# Reading the interface of a minibinder against a sugar-phosphate isomerase

The target is an RpiB/LacA/LacB family sugar-phosphate isomerase from unclassified Chloroflexota, possibly a single domain of it.

Target sequence: MKVGIAADHAGHDLKTAIEKHLRAKGFDVRAYGPPPDPEDDYPVIARVLGDALRRGEVERAIFCCGSGIGPAVALNKMPGIRAAIVDNEWSARDAVTHVDVNVITLGERVIGEELAKSCVDAYLEARPDGGRHERRRKQIAELERATSGSPARSESTSRVTTSG

Starting design, an 89-residue minibinder: SRKSSREIDRDVREALRLAEEIRRLVRRGSPRSRRRAAELAREVLRLAENREVARRLRREGVYQFLVSGGDTILVVMDGPNLIEIELKN

Predicted complex (target, then binder):
């Protein structure tokens, strides 16, 4: 599984710790973002990470920030993204089994590094359940599709890639 | 070593001019325009190697994203739209 990781300035240290933890466990980790700066715009960083998810460059992602709240809101505006704020192992697992979340947000001001590692492990281990949970995920997708035809929704990403 | 304030101002102005041309080229959308946008992106990234230039560009919606493995993405905001130019190392 290829895992994307990003952070704003407030979550940079946590991102570094989780990145090291996951690489030591043998995960293929792809880290995204500018060098940390207190004036960074987390919605821009969230869009880059979310775009990587949407194009399949990474399969699951983690966003480290101060509280987890703003990036989760921003990510959930993107089609095909299901983001959850996580602060405990049970919620990290439930986010995947029930909702098939593809990005979690972690608040460095909310949880300590060891709890965050436990949450990430549970998140990456978990797999989606079927049955009523799959039906409900389809309903979420239908809600998203129903609102995507609105004239007010006009943002896009253009990507240019060069080979070296 | 360190660039003067005037040199930084000049480099920021040039990088922003290039970013605006990148916006125009990407809107045009042809393969030729995209190759040209990538050439300009390399120059913006060269200017942004200076930390203060890079910081000022971010305030104007022009971001240098480092990707693990040594690749770089220039991110240029174009109103509500986002342009990503990935330059493989």
């Amino acid at each position: 599984m290829k895992v994307g990781i990003a952070a704003d300035h407030a979550g940079h240290d946590l991102k570094t710790a989780i990145e090291k933890h996951l690489r030591a466990k043998g995960f293929d980790v792809r880290a995204y973002g500018p060098p940390p700066d207190p004036e960074d715009d987390y919605p821009v960083i969230a869009r880059v990470l979310g775009d990587a998810l949407r194009r399949g460059e990474v399969e699951r992602a983690i966003f480290c920030c101060g509280s987890g709240i703003g990036p989760a809101v921003a990510l959930n505006k993107m089609p095909g993204i299901r983001a959850a704020i996580v602060d405990n192992e049970w919620s990290a697992r439930d986010a995947v089994t029930h909702v098939d979340v593809n990005v979690i947000t972690l608040g460095e001001r909310v949880i300590g590094e060891e709890l965050a590692k436990s949450c990430v492990d549970a998140y990456l281990e978990a797999r989606p359940d079927g049955g009523r949970h799959e039906r409900r995920r389809k309903q979420i997708a239908e809600l998203e599709r129903a609102t995507s035809g609105s004239p007010a929704r006009s943002e896009s990403t253009s990507r240019v890639t060069t080979s070296g | 070593s360190r660039k003067s304030s005037r040199e930084i101002d000049r480099d920021v102005r040039e990088a922003l001019r290039l970013a605006e041309e990148i916006r125009r080229l990407v809107r045009r959308g042809s393969p030729r325009s995209r190759r040209r946008a990538a050439e300009l992106a390399r120059e913006v990234l060269r200017l942004a190697e200076n930390r203060e230039v890079a910081r000022r560009l971010r305030r104007e919606g022009v971001y240098q994203f480092l990707v693990s493995g040594g690749d770089t993405i220039l991110v240029v905001m174009d109103g509500p739209n986002l342009i990503e130019i990935e330059l493989k190392n």

The site includes two stretches of target strand, Val29 to Gly33 and Ser156 to Thr161, which offer backbone hydrogen bonds. A helix presents nonpolar Val44, Ile45 and Val48, and a loop runs from Pro34 into the acidic Asp37, Glu39, Asp40 and Asp41. The binder meets this surface mainly with its first and third strands and its third helix.

All structures and outcomes here are computed, and only experiments could confirm them. Each candidate is made from the running best and compared with it.

## 1. Phe65Lys + Ile73Tyr

What happens when the binder's first strand gains a lysine and its second a tyrosine?

Result: The predicted effect is strongly negative, and no reliable complex emerges. Binder Phe65 had rested on target Gly33, Pro34, Val44, Ile45 and Val48, while binder Ile73 only grazed target Arg159. Burying a charge in that nonpolar patch is a plausible cause, but the two substitutions are not separated.

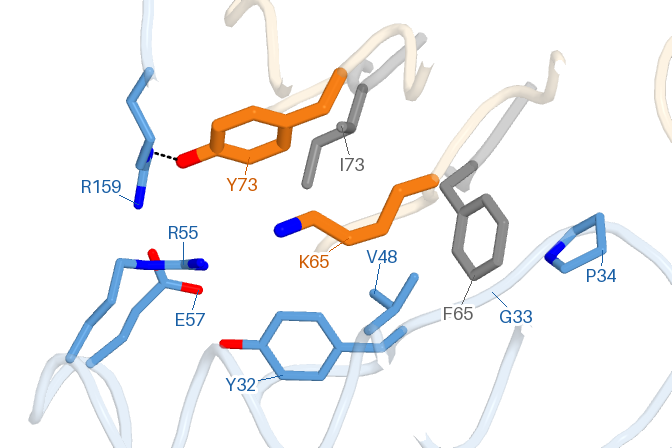
Phe65Lys + Ile73Tyr near target Tyr32, Pro34, Val48 and Arg159, with old side chains gray, new ones orange and target residues blue. Throughout, dashed lines are the polar contacts of just the one model drawn; a bond that most other predictions lack is treated as absent in the text.

## 2. Glu84Arg

Does reversing a charge on the binder's third strand matter?

Result: It is predicted to be neutral. Glu84 formed salt bridges with target Arg55 and Arg159 but sat near target Asp51. Arginine pairs with target Glu57 but sits near target Arg30 and Arg159. Each charge thus meets both attraction and repulsion, which may explain the tie, and both residues make backbone hydrogen bonds to target Ser158 and Val160. Glu84 stays.

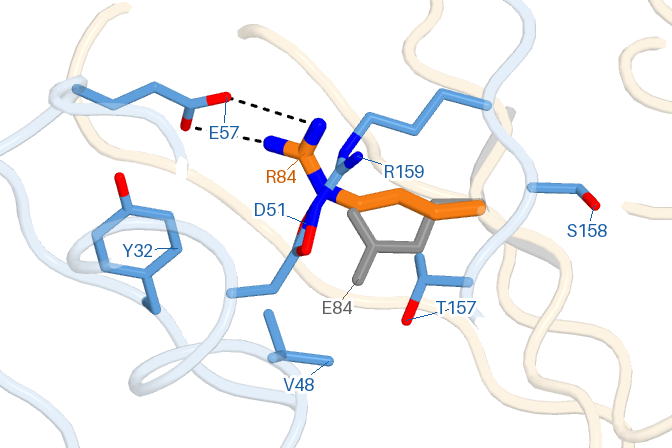
Glu84Arg with target Asp51, Glu57 and Arg159.

## 3. Phe65Met

How does methionine compare with the aromatic ring at binder position 65?

Result: The two are about level in silico. Methionine covers the same target residues, Gly33, Pro34, Val44, Ile45 and Val48, suggesting that a flexible nonpolar chain can stand in for the ring. The starting design remains the running best.

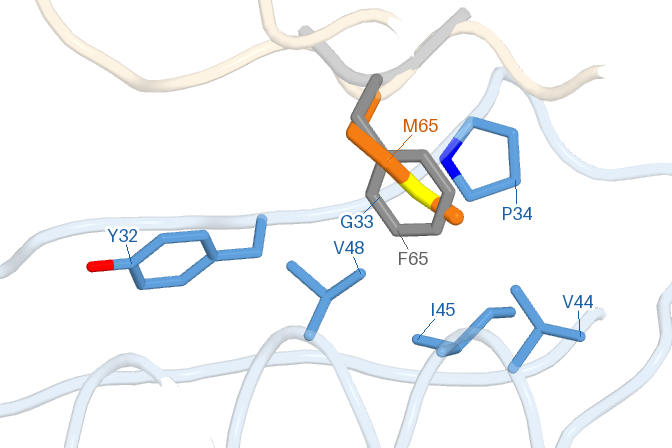
Phe65Met with target Pro34, Val44, Ile45 and Val48.

## 4. Arg58Gln + Leu87Lys + Lys88Met

What follows from changing the binder's third helix and its C-terminal end together?

Result: The candidate is far inferior by the score and cannot be placed on the target with confidence. Binder Arg58 had formed salt bridges with target Asp37 and Asp40, which uncharged glutamine cannot do. Binder Leu87 and Lys88 had both lain against target Thr162. Any of these changes could contribute.

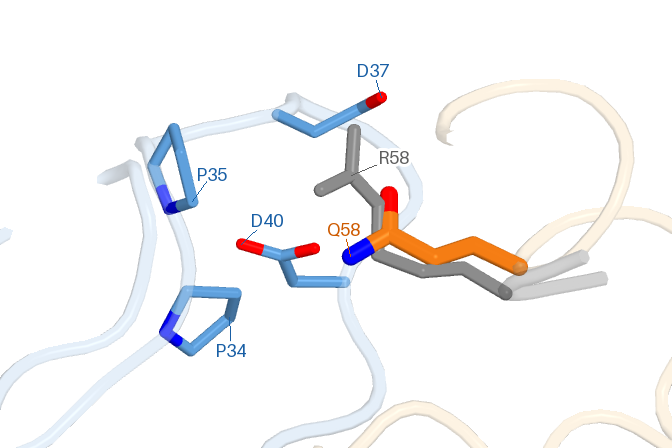
Arg58Gln, laid onto the earlier design's pose, with target Asp37 and Asp40.

## 5. Leu66Ile

Does moving a side-chain branch on the binder's first strand make a difference?

Result: The predicted effect is negligible. Isoleucine gives up leucine's contact with target Pro35 but keeps the backbone hydrogen bond to target Gly33, so the Pro35 contact seems dispensable. Leu66 is retained.

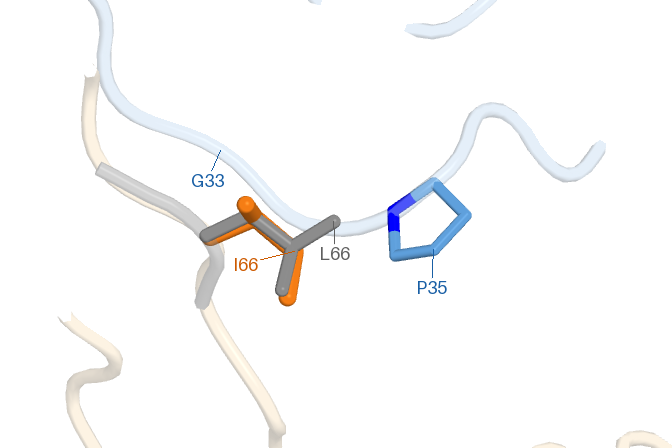
Leu66Ile with target Gly33 and Pro35.

## 6. Tyr63His + Gln64Tyr + Glu84Leu

How does the binder fare with two new rings on its first strand and a leucine on its third?

Result: This candidate outperforms the running best in silico, and all three substitutions carry forward. Binder His63 rests against target Asp41, where tyrosine made a hydrogen bond, and still touches target Val44. Binder Tyr64, like the glutamine before it, only brushes the target's proline loop.

Binder Leu84 trades glutamate's salt bridges and repulsion for packing against target Asp51, Thr157 and Arg159, with its backbone bonds intact. An uncharged side chain may suit these mixed charges, though no candidate isolates its contribution.

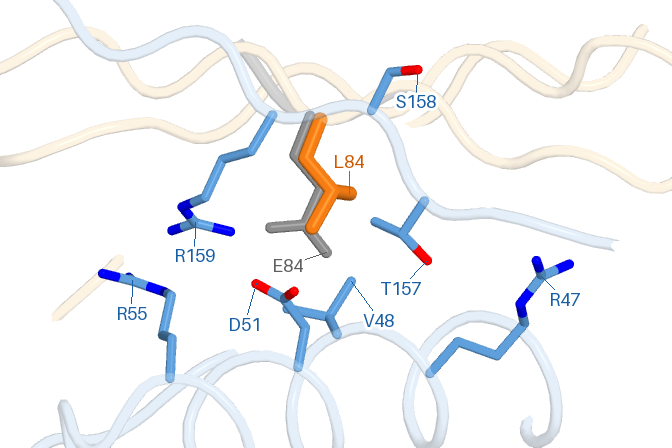
Glu84Leu with target Asp51, Arg55, Thr157 and Arg159.

## 7. Arg34His

What does a histidine do in place of arginine on the binder's second helix?

Result: The substitution is predicted to be beneficial and joins the running best. In the preceding model, Arg34 lay against target Val160 and hydrogen-bonded to the backbone of target Arg159. Histidine keeps only the Val160 contact, and binder Leu82 loses touch with target Thr157. These contacts do not account for the gain.

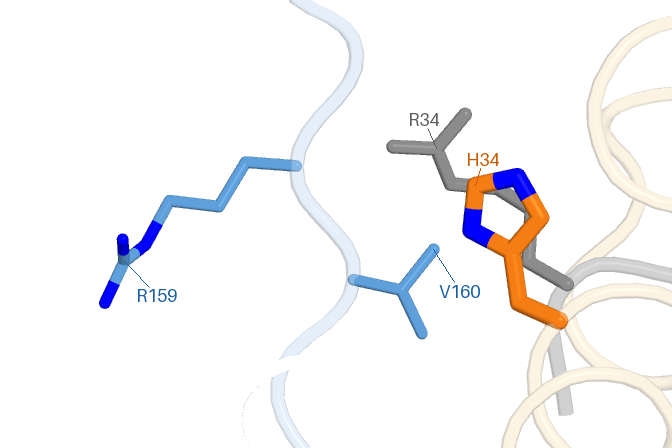
Arg34His with target Arg159 and Val160.

## 8. Leu66Ala

What if the side chain at binder position 66 shrinks to a methyl group?

Result: The candidate underperforms badly in silico. The backbone bond to target Gly33 survives, but binder Val67 and Glu86 lose their interactions with target Arg30, and binder Ser68 no longer packs against target Ala31. New contacts appear with target Thr157 and Thr162. Since isoleucine is tolerated, nonpolar bulk here may hold the surrounding binder structure in position. Leu66 stays.

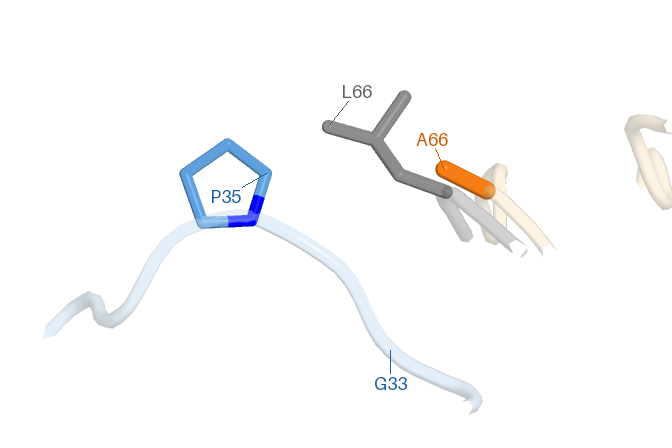
Leu66Ala with target Gly33 and Pro35.

## 9. His34Tyr + Phe65Tyr + Leu87His

How does the interface respond to polar rings at these three binder positions?

Result: The combination is predicted to be highly deleterious, leaving no trustworthy binding arrangement. Binder His34 had touched target Val160, and binder Leu87 had barely reached target Thr162. Tyr65 would bring a hydroxyl to the nonpolar patch around target Ile45 and Val48, where it might lack a partner. This candidate alone cannot apportion the loss.

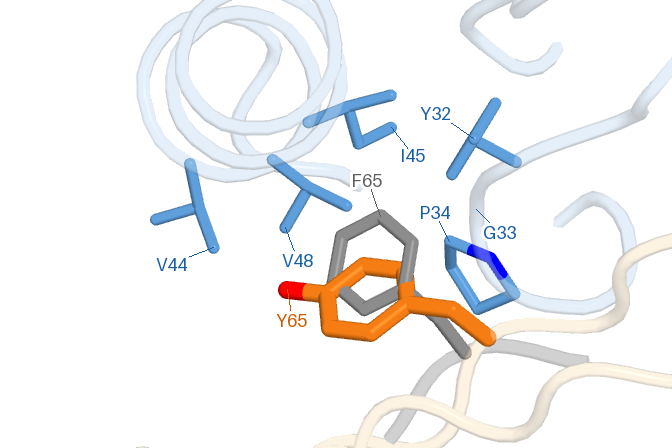
Phe65Tyr with target Pro34, Val44, Ile45 and Val48.

## 10. His34Tyr

What does the tyrosine at binder position 34 do by itself?

Result: Its predicted effect is negative, so His34 stays. Tyrosine still lies against target Val160, and binder Ser68 even gains a hydrogen bond to target Arg23, so the contacts leave the decline unexplained. The loss is smaller than in candidate 9, implying that Phe65Tyr, Leu87His or both add to the damage there.

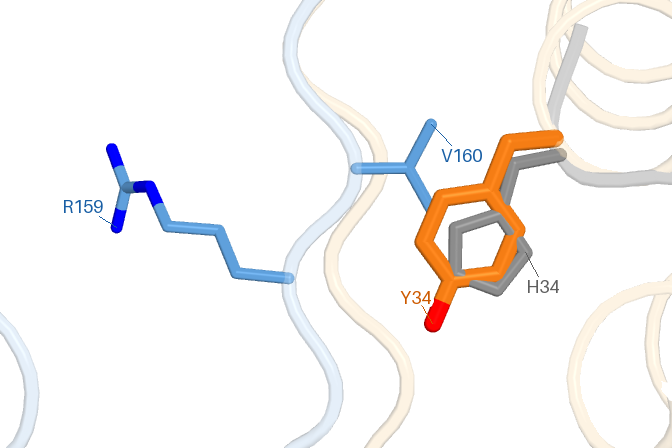
His34Tyr with target Arg159 and Val160.

## 11. Arg58Tyr

Can an aromatic side chain take over from arginine on the binder's third helix?

Result: The candidate is markedly inferior by the score, with no dependable placement on the target. Arg58 had both packed against target Asp37 and formed a salt bridge with it. Tyrosine has neither the charge nor the flexibility, and this single substitution suggests that arginine helps anchor the binder at the acidic loop.

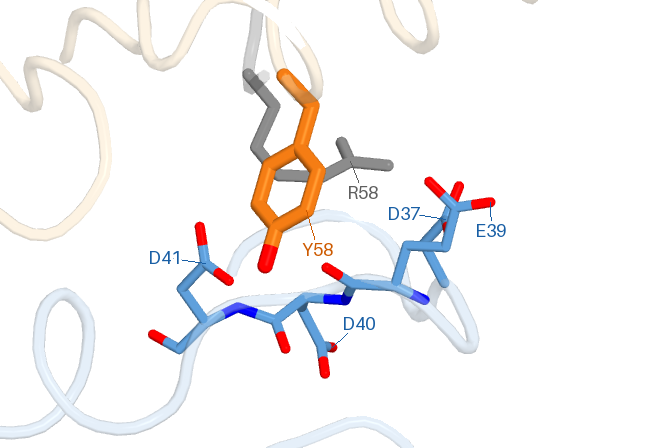
Arg58Tyr, laid onto the earlier design's pose, with target Asp37, Glu39, Asp40 and Asp41.

## 12. Arg59Asp

What about a charge reversal at the next position on that helix?

Result: It is predicted to be deleterious and is not kept. Binder Arg59 formed a salt bridge with target Glu39, whereas aspartate finds no lasting partner. Binder Arg55 also loses its bridge to target Asp37, and packing along the proline loop shifts. A negative charge probably suits this acidic region poorly.

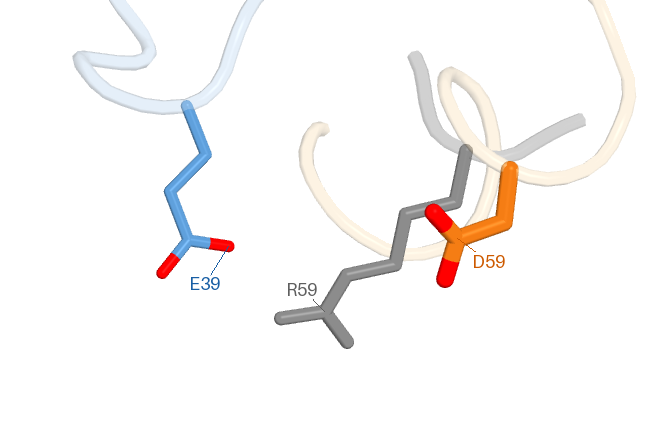
Arg59Asp with target Glu39.

## 13. Phe65Met

How does methionine at binder position 65 fare now that His34, His63, Tyr64 and Leu84 are in place?

Result: Here it is superior by the score and enters the running best. It again touches the same target residues as phenylalanine. Elsewhere, binder Arg55 gains packing against target Asp37, and binder Leu82 regains target Thr157. Methionine's flexibility may let the altered interface settle. The contrast with candidate 3 suggests that a substitution's value depends on the rest of the design.

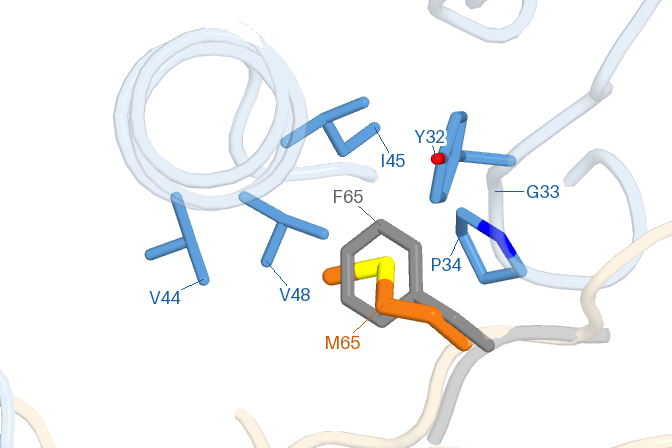
Phe65Met with target Gly33, Pro34, Val44, Ile45 and Val48.

## 14. Ser68Trp

What happens with tryptophan in the loop after the binder's first strand?

Result: The predicted effect is severely negative, and the complex cannot be modelled with confidence. Ser68 had nestled against target Ala31, bonding to its backbone through both main chain and side-chain hydroxyl. Tryptophan removes that hydroxyl and is probably too large for so close an approach. Ser68 stays.

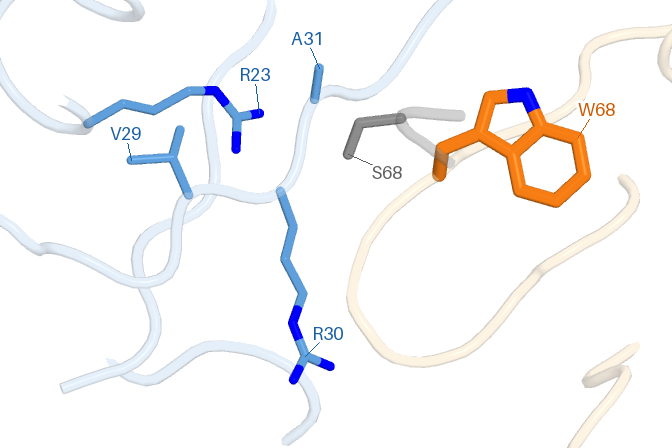
Ser68Trp with target Arg23, Val29, Arg30 and Ala31.

## 15. Arg58Leu + Lys88Glu

How does the binder do with leucine on its third helix and glutamate near its C-terminus?

Result: The pair underperforms in silico and is dropped. Binder Leu58 touches target Asp37, Glu39 and Asp40 but cannot form arginine's salt bridge. Binder Glu88 removes lysine's repulsion with target Arg30 yet makes no stable contact. Binder contacts with target Val44, Ser156 and Thr157 are also lost. The missing charge at 58 fits the other candidates changed there, though Lys88Glu may contribute.

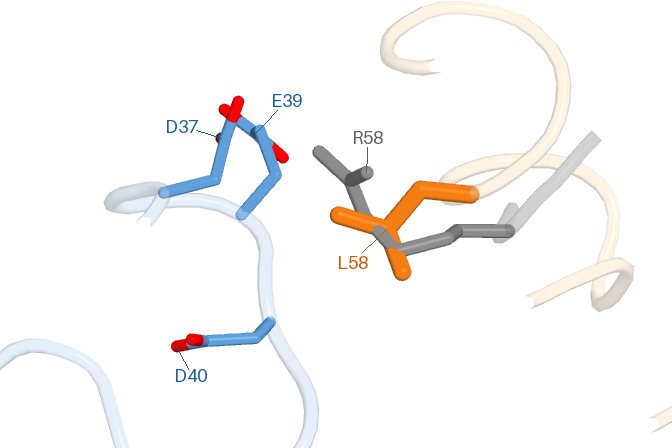
Arg58Leu with target Asp37, Glu39 and Asp40.

## 16. Gly69Asn + Leu82Met

What comes of an asparagine in a binder loop and a methionine on the third strand?

Result: The predicted effect is positive, and both substitutions carry forward. Binder position 69 has no persistent target contact before or after. Binder Met82 keeps leucine's packing against target Arg47 and Thr157 and its backbone bonds to target Ser156 and Ser158, and also reaches target Val48. Binder Ser68 gains a hydrogen bond to target Arg23, and binder Ile73 meets target Tyr32. Methionine's longer reach may help, but Asn69 could also act by reshaping its loop.

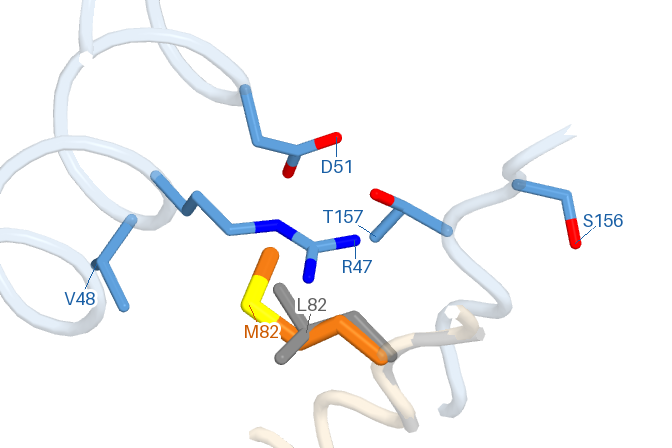
Leu82Met with target Arg47, Val48 and Thr157.

## The resulting design

Candidate 16 is the best overall. It is far superior to the starting design by the score, and its interface is predicted with confidence. It carries Arg34His + Tyr63His + Gln64Tyr + Phe65Met + Gly69Asn + Leu82Met + Glu84Leu.

Final sequence: SRKSSREIDRDVREALRLAEEIRRLVRRGSPRSHRRAAELAREVLRLAENREVARRLRREGVHYMLVSNGDTILVVMDGPNMILIELKN

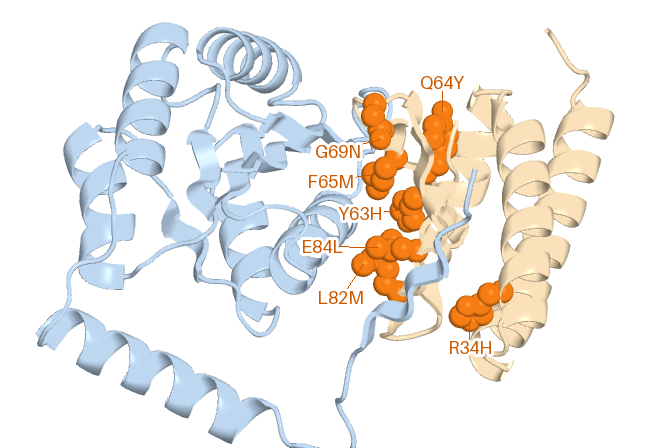
The whole final complex, with the target pale blue, the binder pale orange and side chains that differ from the start as orange spheres.

## What this target wants from a binder

The predictions favor a binder that pairs its backbone with both target strands. Binder positions 66 and 68 bond to target Gly33 and Ala31, while 82, 84 and 86 follow target Ser156 to Thr162. Position 66 appears to need the bulk of leucine or isoleucine, and 68 does far better with small, hydrogen-bonding serine than with tryptophan.

Over target Pro34, Ile45 and Val48, the models favor a nonpolar side chain at binder position 65, with methionine matching or exceeding phenylalanine. Met82 and Leu84 extend the packing, although each is supported only as part of a combination. Histidine is the preferred residue of those tried at binder position 34, beside target Val160.

At the acidic loop, the predictions favor positive charge: binder Arg55 and Arg58 pair with target Asp37, and binder Arg59 with target Glu39. They argue against replacing Arg58, making 59 acidic, shrinking 66 to alanine or crowding 68, and, less certainly, against a charged or polar group at 65.